# A nanobody against a bacterial peptidyl-prolyl isomerase

The surface covered by this nanobody was an aromatic pocket, rimmed by charged residues and a glycine-rich loop. It belonged to a bacterial peptidyl-prolyl cis-trans isomerase, an enzyme that speeds rotation about the peptide bond preceding proline. All structures and binding outcomes here were computer predictions, not measurements.

Target sequence: MKYTVLKEGIGTDIKAGDQASVHYIGWLKDNGNLFDSSRQRGNPFVFPVGAGRVIRGWDIGVDMMKVGGHWIFILPPELAYGQRGAGGDIPPGATLVFDVEVLGIQ

Starting nanobody: QVQLQESGGGLVQAGGSLRLSCAASERTFSNYAVGWFRQGPGKEREFAAAISASGDRTYYADSVKGRFTISRDNDKNTVYLQMNSLKPDDTAVYYCAAVFALRSLVTRRLEEYDYWGQGTQVTVSS

Residues are numbered sequentially along each chain, not by an antibody scheme. Each step mutated the baseline, the best design up to that point. Mutations always refer to the nanobody.

## 1. R103->A/T107->Y

Seemingly, the R103->A/T107->Y variant's predicted affinity was far below the baseline's. In CDR3, R103 had rested against target R53, while T107 had grazed target G87. The variant could not be placed reliably. Alanine may have given up useful contact, or tyrosine may have crowded the target's loop.

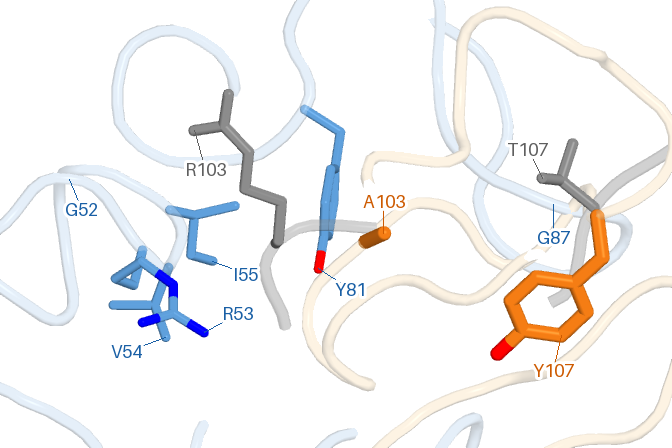
R103->A/T107->Y near target R53 and G87, with old side chains gray, new ones orange and target residues blue. Only one of the repeated predictions is pictured each time, with dashes for its possible hydrogen bonds; the description keeps to bonds found in a majority of the models.

## 2. N31->E/A53->D

For N31->E/A53->D, predicted binding deteriorated sharply. N31 in CDR1 had lain against target F45, and A53 in CDR2 against target R41. No dependable complex emerged. An acid near arginine looks attractive, but carboxylates are costly to shield from water, particularly beside an aromatic ring.

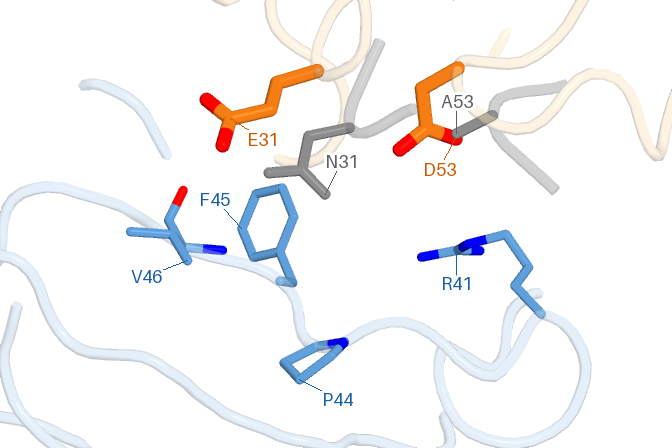
N31->E/A53->D with target R41 and F45.

## 3. R103->Q/S104->G

R103->Q/S104->G improved predicted affinity and became the baseline. R103 had leaned on target R53, and S104 had only brushed target Y81 and A86. In a shifted pose, Q103 nestled against target S38, R41 and F45. It hydrogen-bonded to R41 and the backbones of N43 and P44, while its own backbone bonded to target Y24. The G104 backbone bonded to target D36.

Elsewhere, nanobody S54 gained a hydrogen bond and D56 a salt bridge, both with target R41, and L105 reached target Y81. Nanobody N31, R57 and L102 lost packing against target F45, D89 and V54, respectively. Neutral glutamine plausibly suited the neighborhood of R41, and glycine may have let the loop settle, but their contributions were not separated.

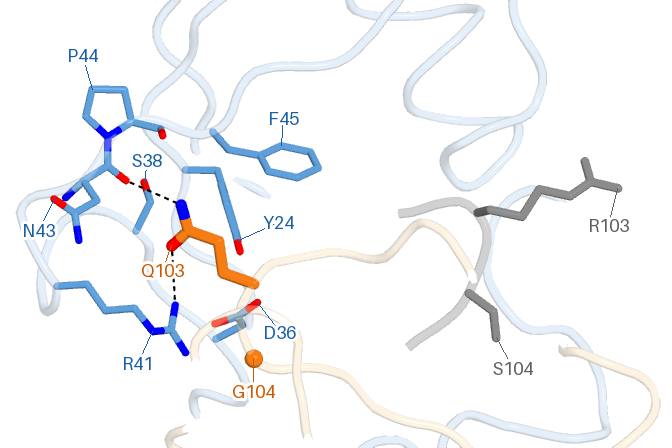
R103->Q/S104->G among target Y24, D36, R41, N43, P44 and F45.

## 4. Y32->H/Y59->H

With Y32->H/Y59->H, the nanobody was expected to bind much less avidly. Y32 in CDR1 had hydrogen-bonded to target R53, and Y59 in CDR2 to target D89. Histidine is shorter and perhaps could not reach these partners, although the variant's pose was too uncertain to tell.

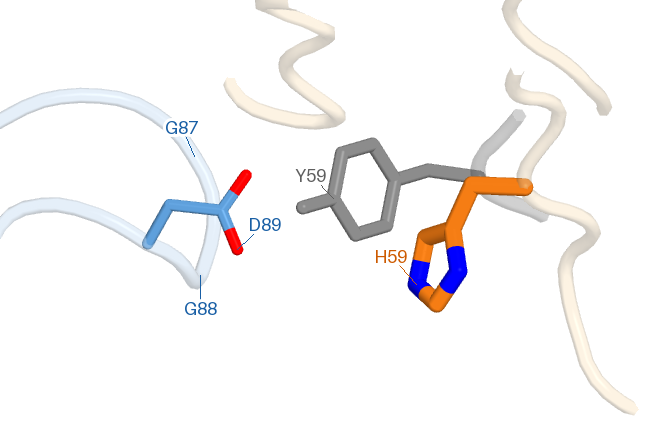
Y59->H beside target G87, G88 and D89.

## 5. Y59->F/G104->A

Once Y59->F/G104->A was introduced, the modelled interaction weakened greatly. Phenylalanine lacked the hydroxyl that had bonded to target D89. Alanine added a methyl group where the G104 backbone had met target D36, possibly restricting a close approach. No trustworthy structure was available to distinguish these explanations.

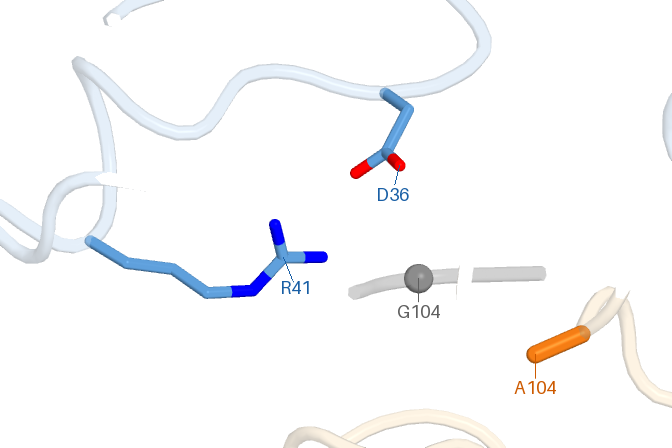
G104->A near target D36 and R41.

## 6. S54->P/L105->Y

The S54->P/L105->Y variant appeared to have much lower computed affinity. S54 had hydrogen-bonded to target R41, and L105 had fitted against target Y81 and I90. The variant found no clear placement. Proline may have distorted CDR2, or tyrosine may have overfilled the leucine's site.

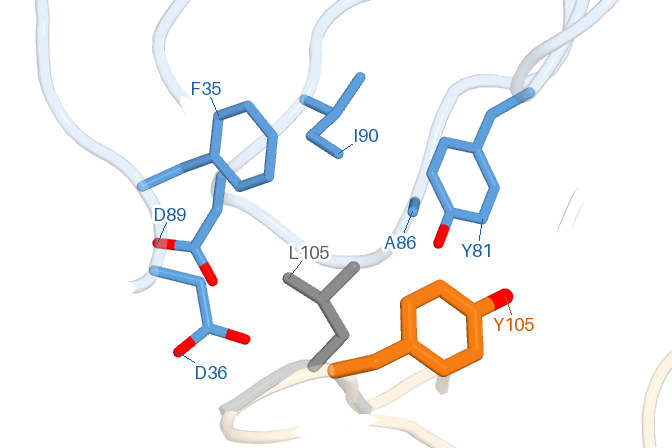
L105->Y among target F35, Y81 and I90.

## 7. F100->Y/Q103->A

Binding probably deteriorated steeply for F100->Y/Q103->A, according to the prediction. F100 in CDR3 had pressed against target F45, F47 and R53, and Q103 had held a network around target R41. The new contacts were unresolved. Alanine could not supply glutamine's side-chain hydrogen bonds, and tyrosine brought a hydroxyl to a largely nonpolar patch.

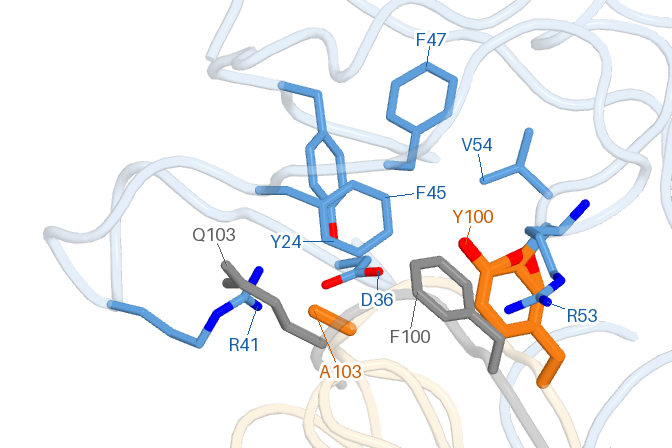
F100->Y/Q103->A with target R41, F45, F47 and R53.

## 8. S54->L/Y59->L

S54->L/Y59->L brought a large decline in predicted affinity. The original residues had hydrogen-bonded to target R41 and D89, respectively, and the variant had no credible pose. Leucine may have been too bulky at 54. At 59, a third replacement had now fared poorly, though always alongside another mutation.

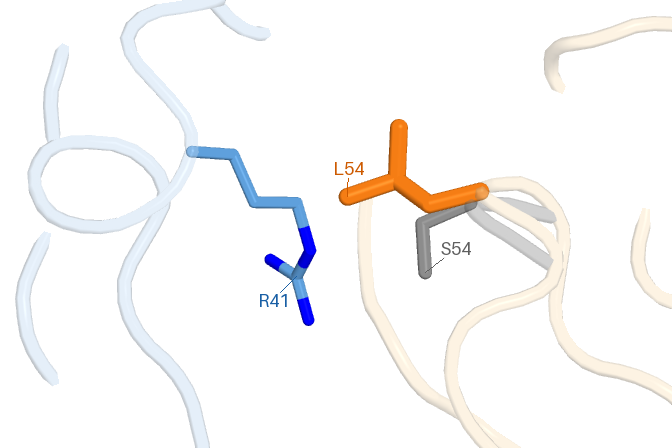
S54->L beside target R41.

## 9. L102->S/R108->A

With L102->S/R108->A, the model suggested far less avid binding. L102 in CDR3 had occupied the pocket formed by target Y24, F45, W58 and F98, whereas R108 had made no consistent contact. Although the variant's placement was uncertain, a small polar serine would probably leave that hydrophobic pocket underfilled.

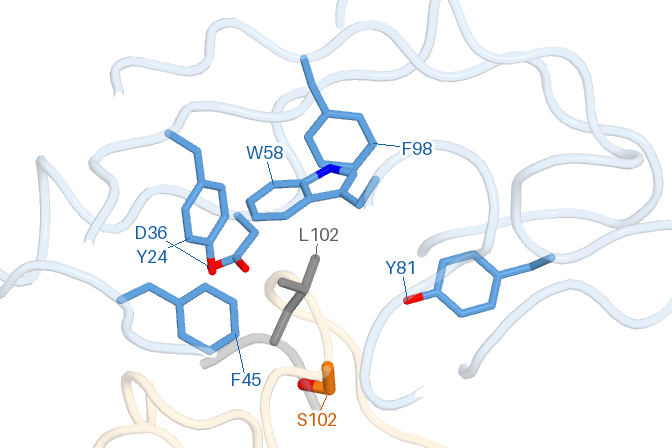
L102->S among target Y24, F45, W58 and F98.

## 10. L102->K/G104->Q

After L102->K/G104->Q, the predicted interaction became much weaker, and no convincing complex formed. Keeping the old pose would have meant burying lysine's charge among the target's aromatic rings. It would also have required room for glutamine where glycine had approached target D36.

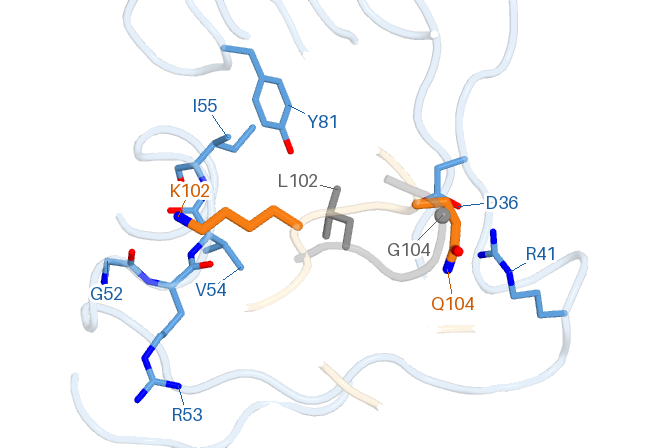
L102->K/G104->Q near target D36, I55 and Y81.

## 11. S54->L/E112->R

The modelled affinity of S54->L/E112->R seemed far lower than the baseline's. S54 had bonded to target R41, and E112 in CDR3 had formed a salt bridge with target R84. The pose was undetermined, but charge reversal could have turned attraction into repulsion, while leucine may again have crowded R41.

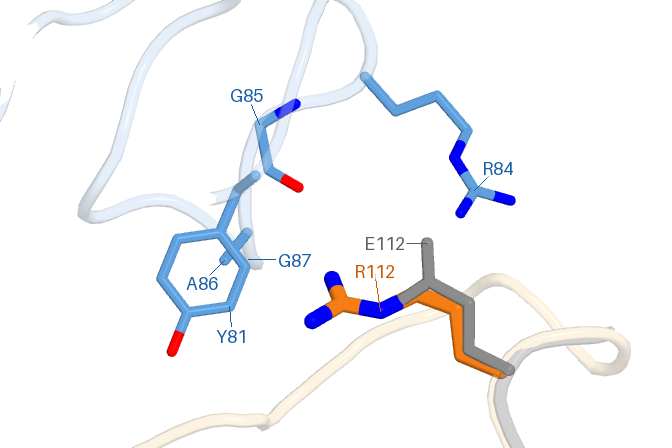
E112->R near target Y81 and R84.

## 12. D56->Y/E111->D

For D56->Y/E111->D, computed binding fell markedly. D56 in CDR2 had paired with target R41, while E111 in CDR3 had only skimmed target R84. No reliable new contacts emerged. Losing the charge at 56 seemed the likelier cause, since the other mutation retained an acid.

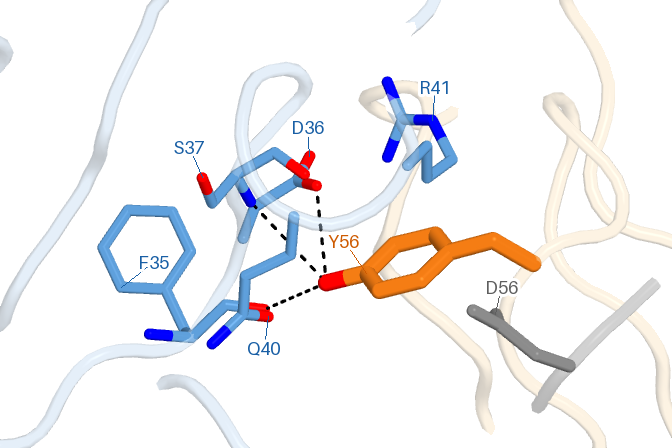
D56->Y near target Q40 and R41.

## 13. L102->Y/Y115->K

L102->Y/Y115->K showed a steep drop in expected affinity, with no well-defined pose. L102 had filled the target's aromatic pocket, and Y115 in CDR3 had made no lasting contact. Tyrosine's rigid ring and hydroxyl may have fitted the pocket poorly, though an indirect effect from position 115 remained possible.

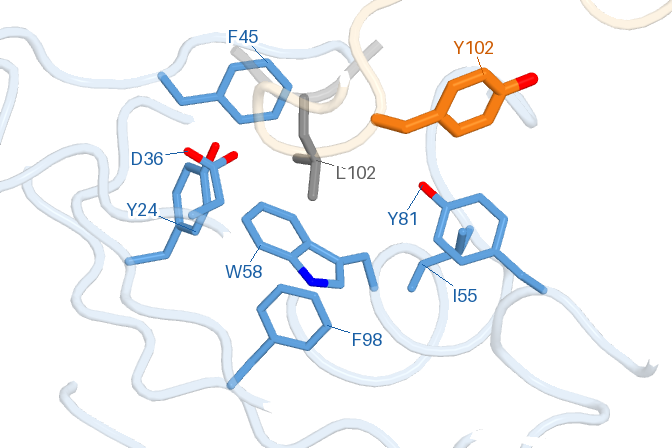
L102->Y among target Y24, F45, W58 and F98.

## 14. Q103->P/L105->I

With Q103->P/L105->I, the nanobody was predicted to bind far less tightly. P103 still touched target Y24, R41 and F45, but made none of glutamine's hydrogen bonds. I105 kept contact with target I90 and exchanged Y81 for F35. Nanobody S54 and D56 lost their polar links to target R41, and L102 lost contact with target Y24. Packing alone apparently could not replace the polar network.

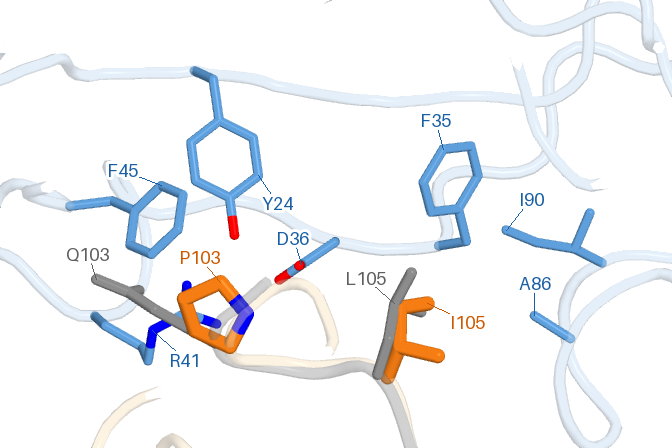
Q103->P/L105->I with target Y24, F35, R41, F45 and I90.

## 15. N31->D/Y32->M

Introducing N31->D/Y32->M greatly weakened the computed interaction. N31 had lightly touched target V46, and Y32 had hydrogen-bonded to target R53. The variant's position was unclear. Methionine lacked the tyrosine hydroxyl, and an acid at 31 may have been unwelcome, as in step 2.

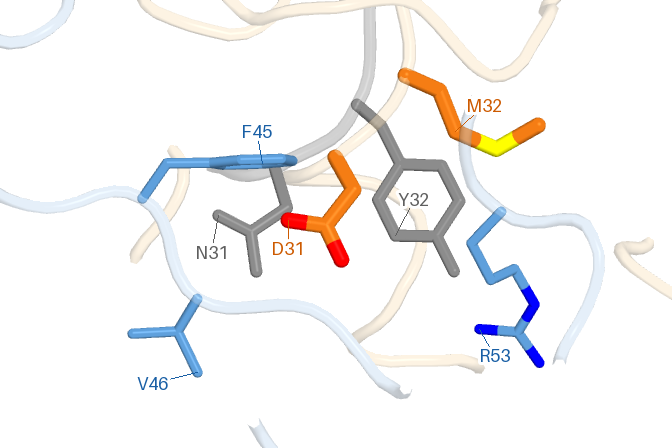
N31->D/Y32->M beside target F45, V46 and R53.

## 16. D56->I/V106->L

Predicted affinity for D56->I/V106->L was apparently much lower, and no firm pose was found. D56 had formed the salt bridge to target R41, while V106 in CDR3 had scarcely met target G87. Like tyrosine earlier, isoleucine offered no negative charge, which may explain both declines.

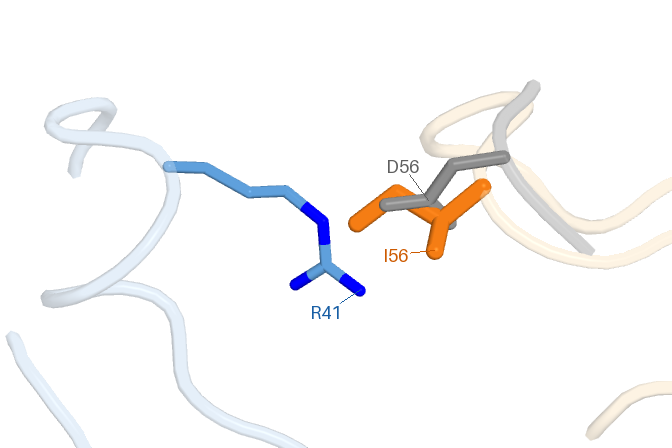
D56->I beside target R41.

## 17. S54->A/A101->S

For S54->A/A101->S, predicted binding improved, and the variant became the baseline. A54 stayed against target R41 but lacked serine's hydrogen bond. S101 in CDR3 grazed target F45, just as alanine had. These contacts did not explain the gain. They did suggest that, at 54, small size mattered more than the hydroxyl.

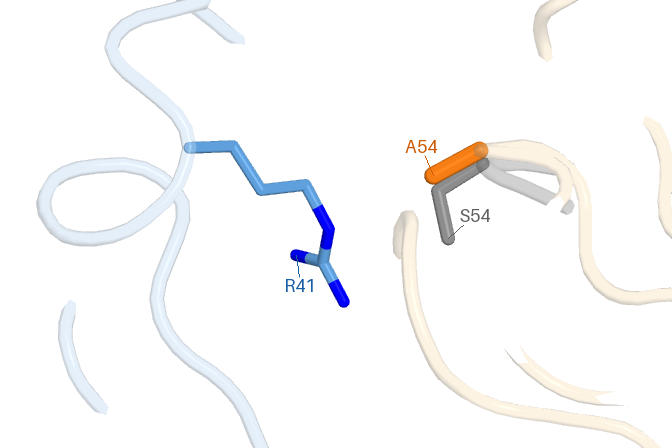
S54->A beside target R41.

## 18. L102->Y/R109->K

L102->Y/R109->K produced a large fall in predicted affinity. L102 had sat in the aromatic pocket, and R109 in CDR3 had hydrogen-bonded to the backbone of target R84. The variant could not be positioned with certainty. Lysine may have missed that bond, but a second decline with tyrosine at 102 pointed toward poor pocket fit.

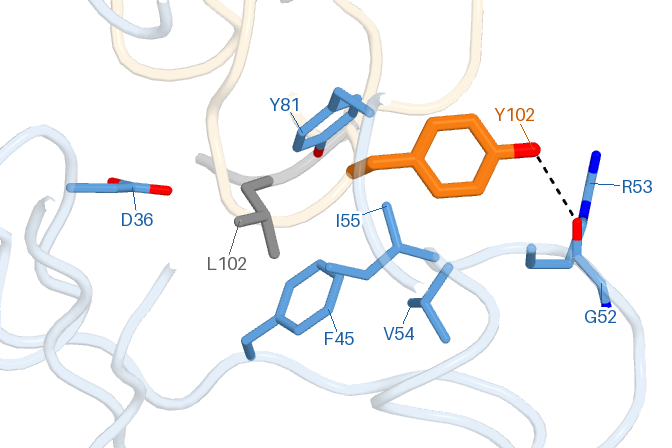
L102->Y near target F45, I55 and Y81.

## The resulting design

The best design came from step 17 and carried S54->A/A101->S/R103->Q/S104->G. Its predicted binding was far better than that of the starting nanobody, with moderate confidence in the interface.

Final nanobody: QVQLQESGGGLVQAGGSLRLSCAASERTFSNYAVGWFRQGPGKEREFAAAISAAGDRTYYADSVKGRFTISRDNDKNTVYLQMNSLKPDDTAVYYCAAVFSLQGLVTRRLEEYDYWGQGTQVTVSS

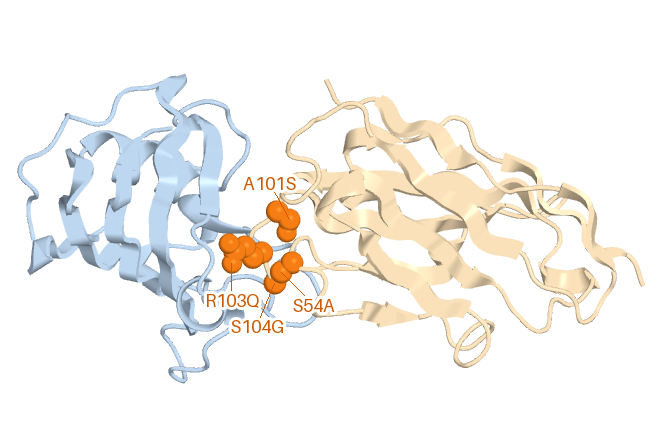
The final complex, with the target pale blue, the nanobody pale orange and side chains that differ from the start as orange spheres.

## What the predictions favored

Because mutations came in pairs, these preferences were inferences. The predictions favored a hydrophobic CDR3 core: nanobody L102 in the pocket of target Y24, F45, W58 and F98, F100 against target F45 and F47, and L105 against target Y81 and I90. Beside it, they favored a neutral hydrogen-bonding glutamine at 103 and glycine at 104, close to target D36.

Around target R41, they favored a small residue at nanobody position 54 and an acid at 56. At the rim, nanobody Y32 bonded to target R53, R57 paired with target D89, and N31 and R109 bonded to the target backbone. Y59 and E112 also seemed worth keeping, although their earlier contacts were not evident in the final model.

The predictions argued against polar, charged or bulky replacements at 102, alanine or proline at 103, side chains added to G104, leucine or proline at 54, acids at 31, and removal of the charge at 56.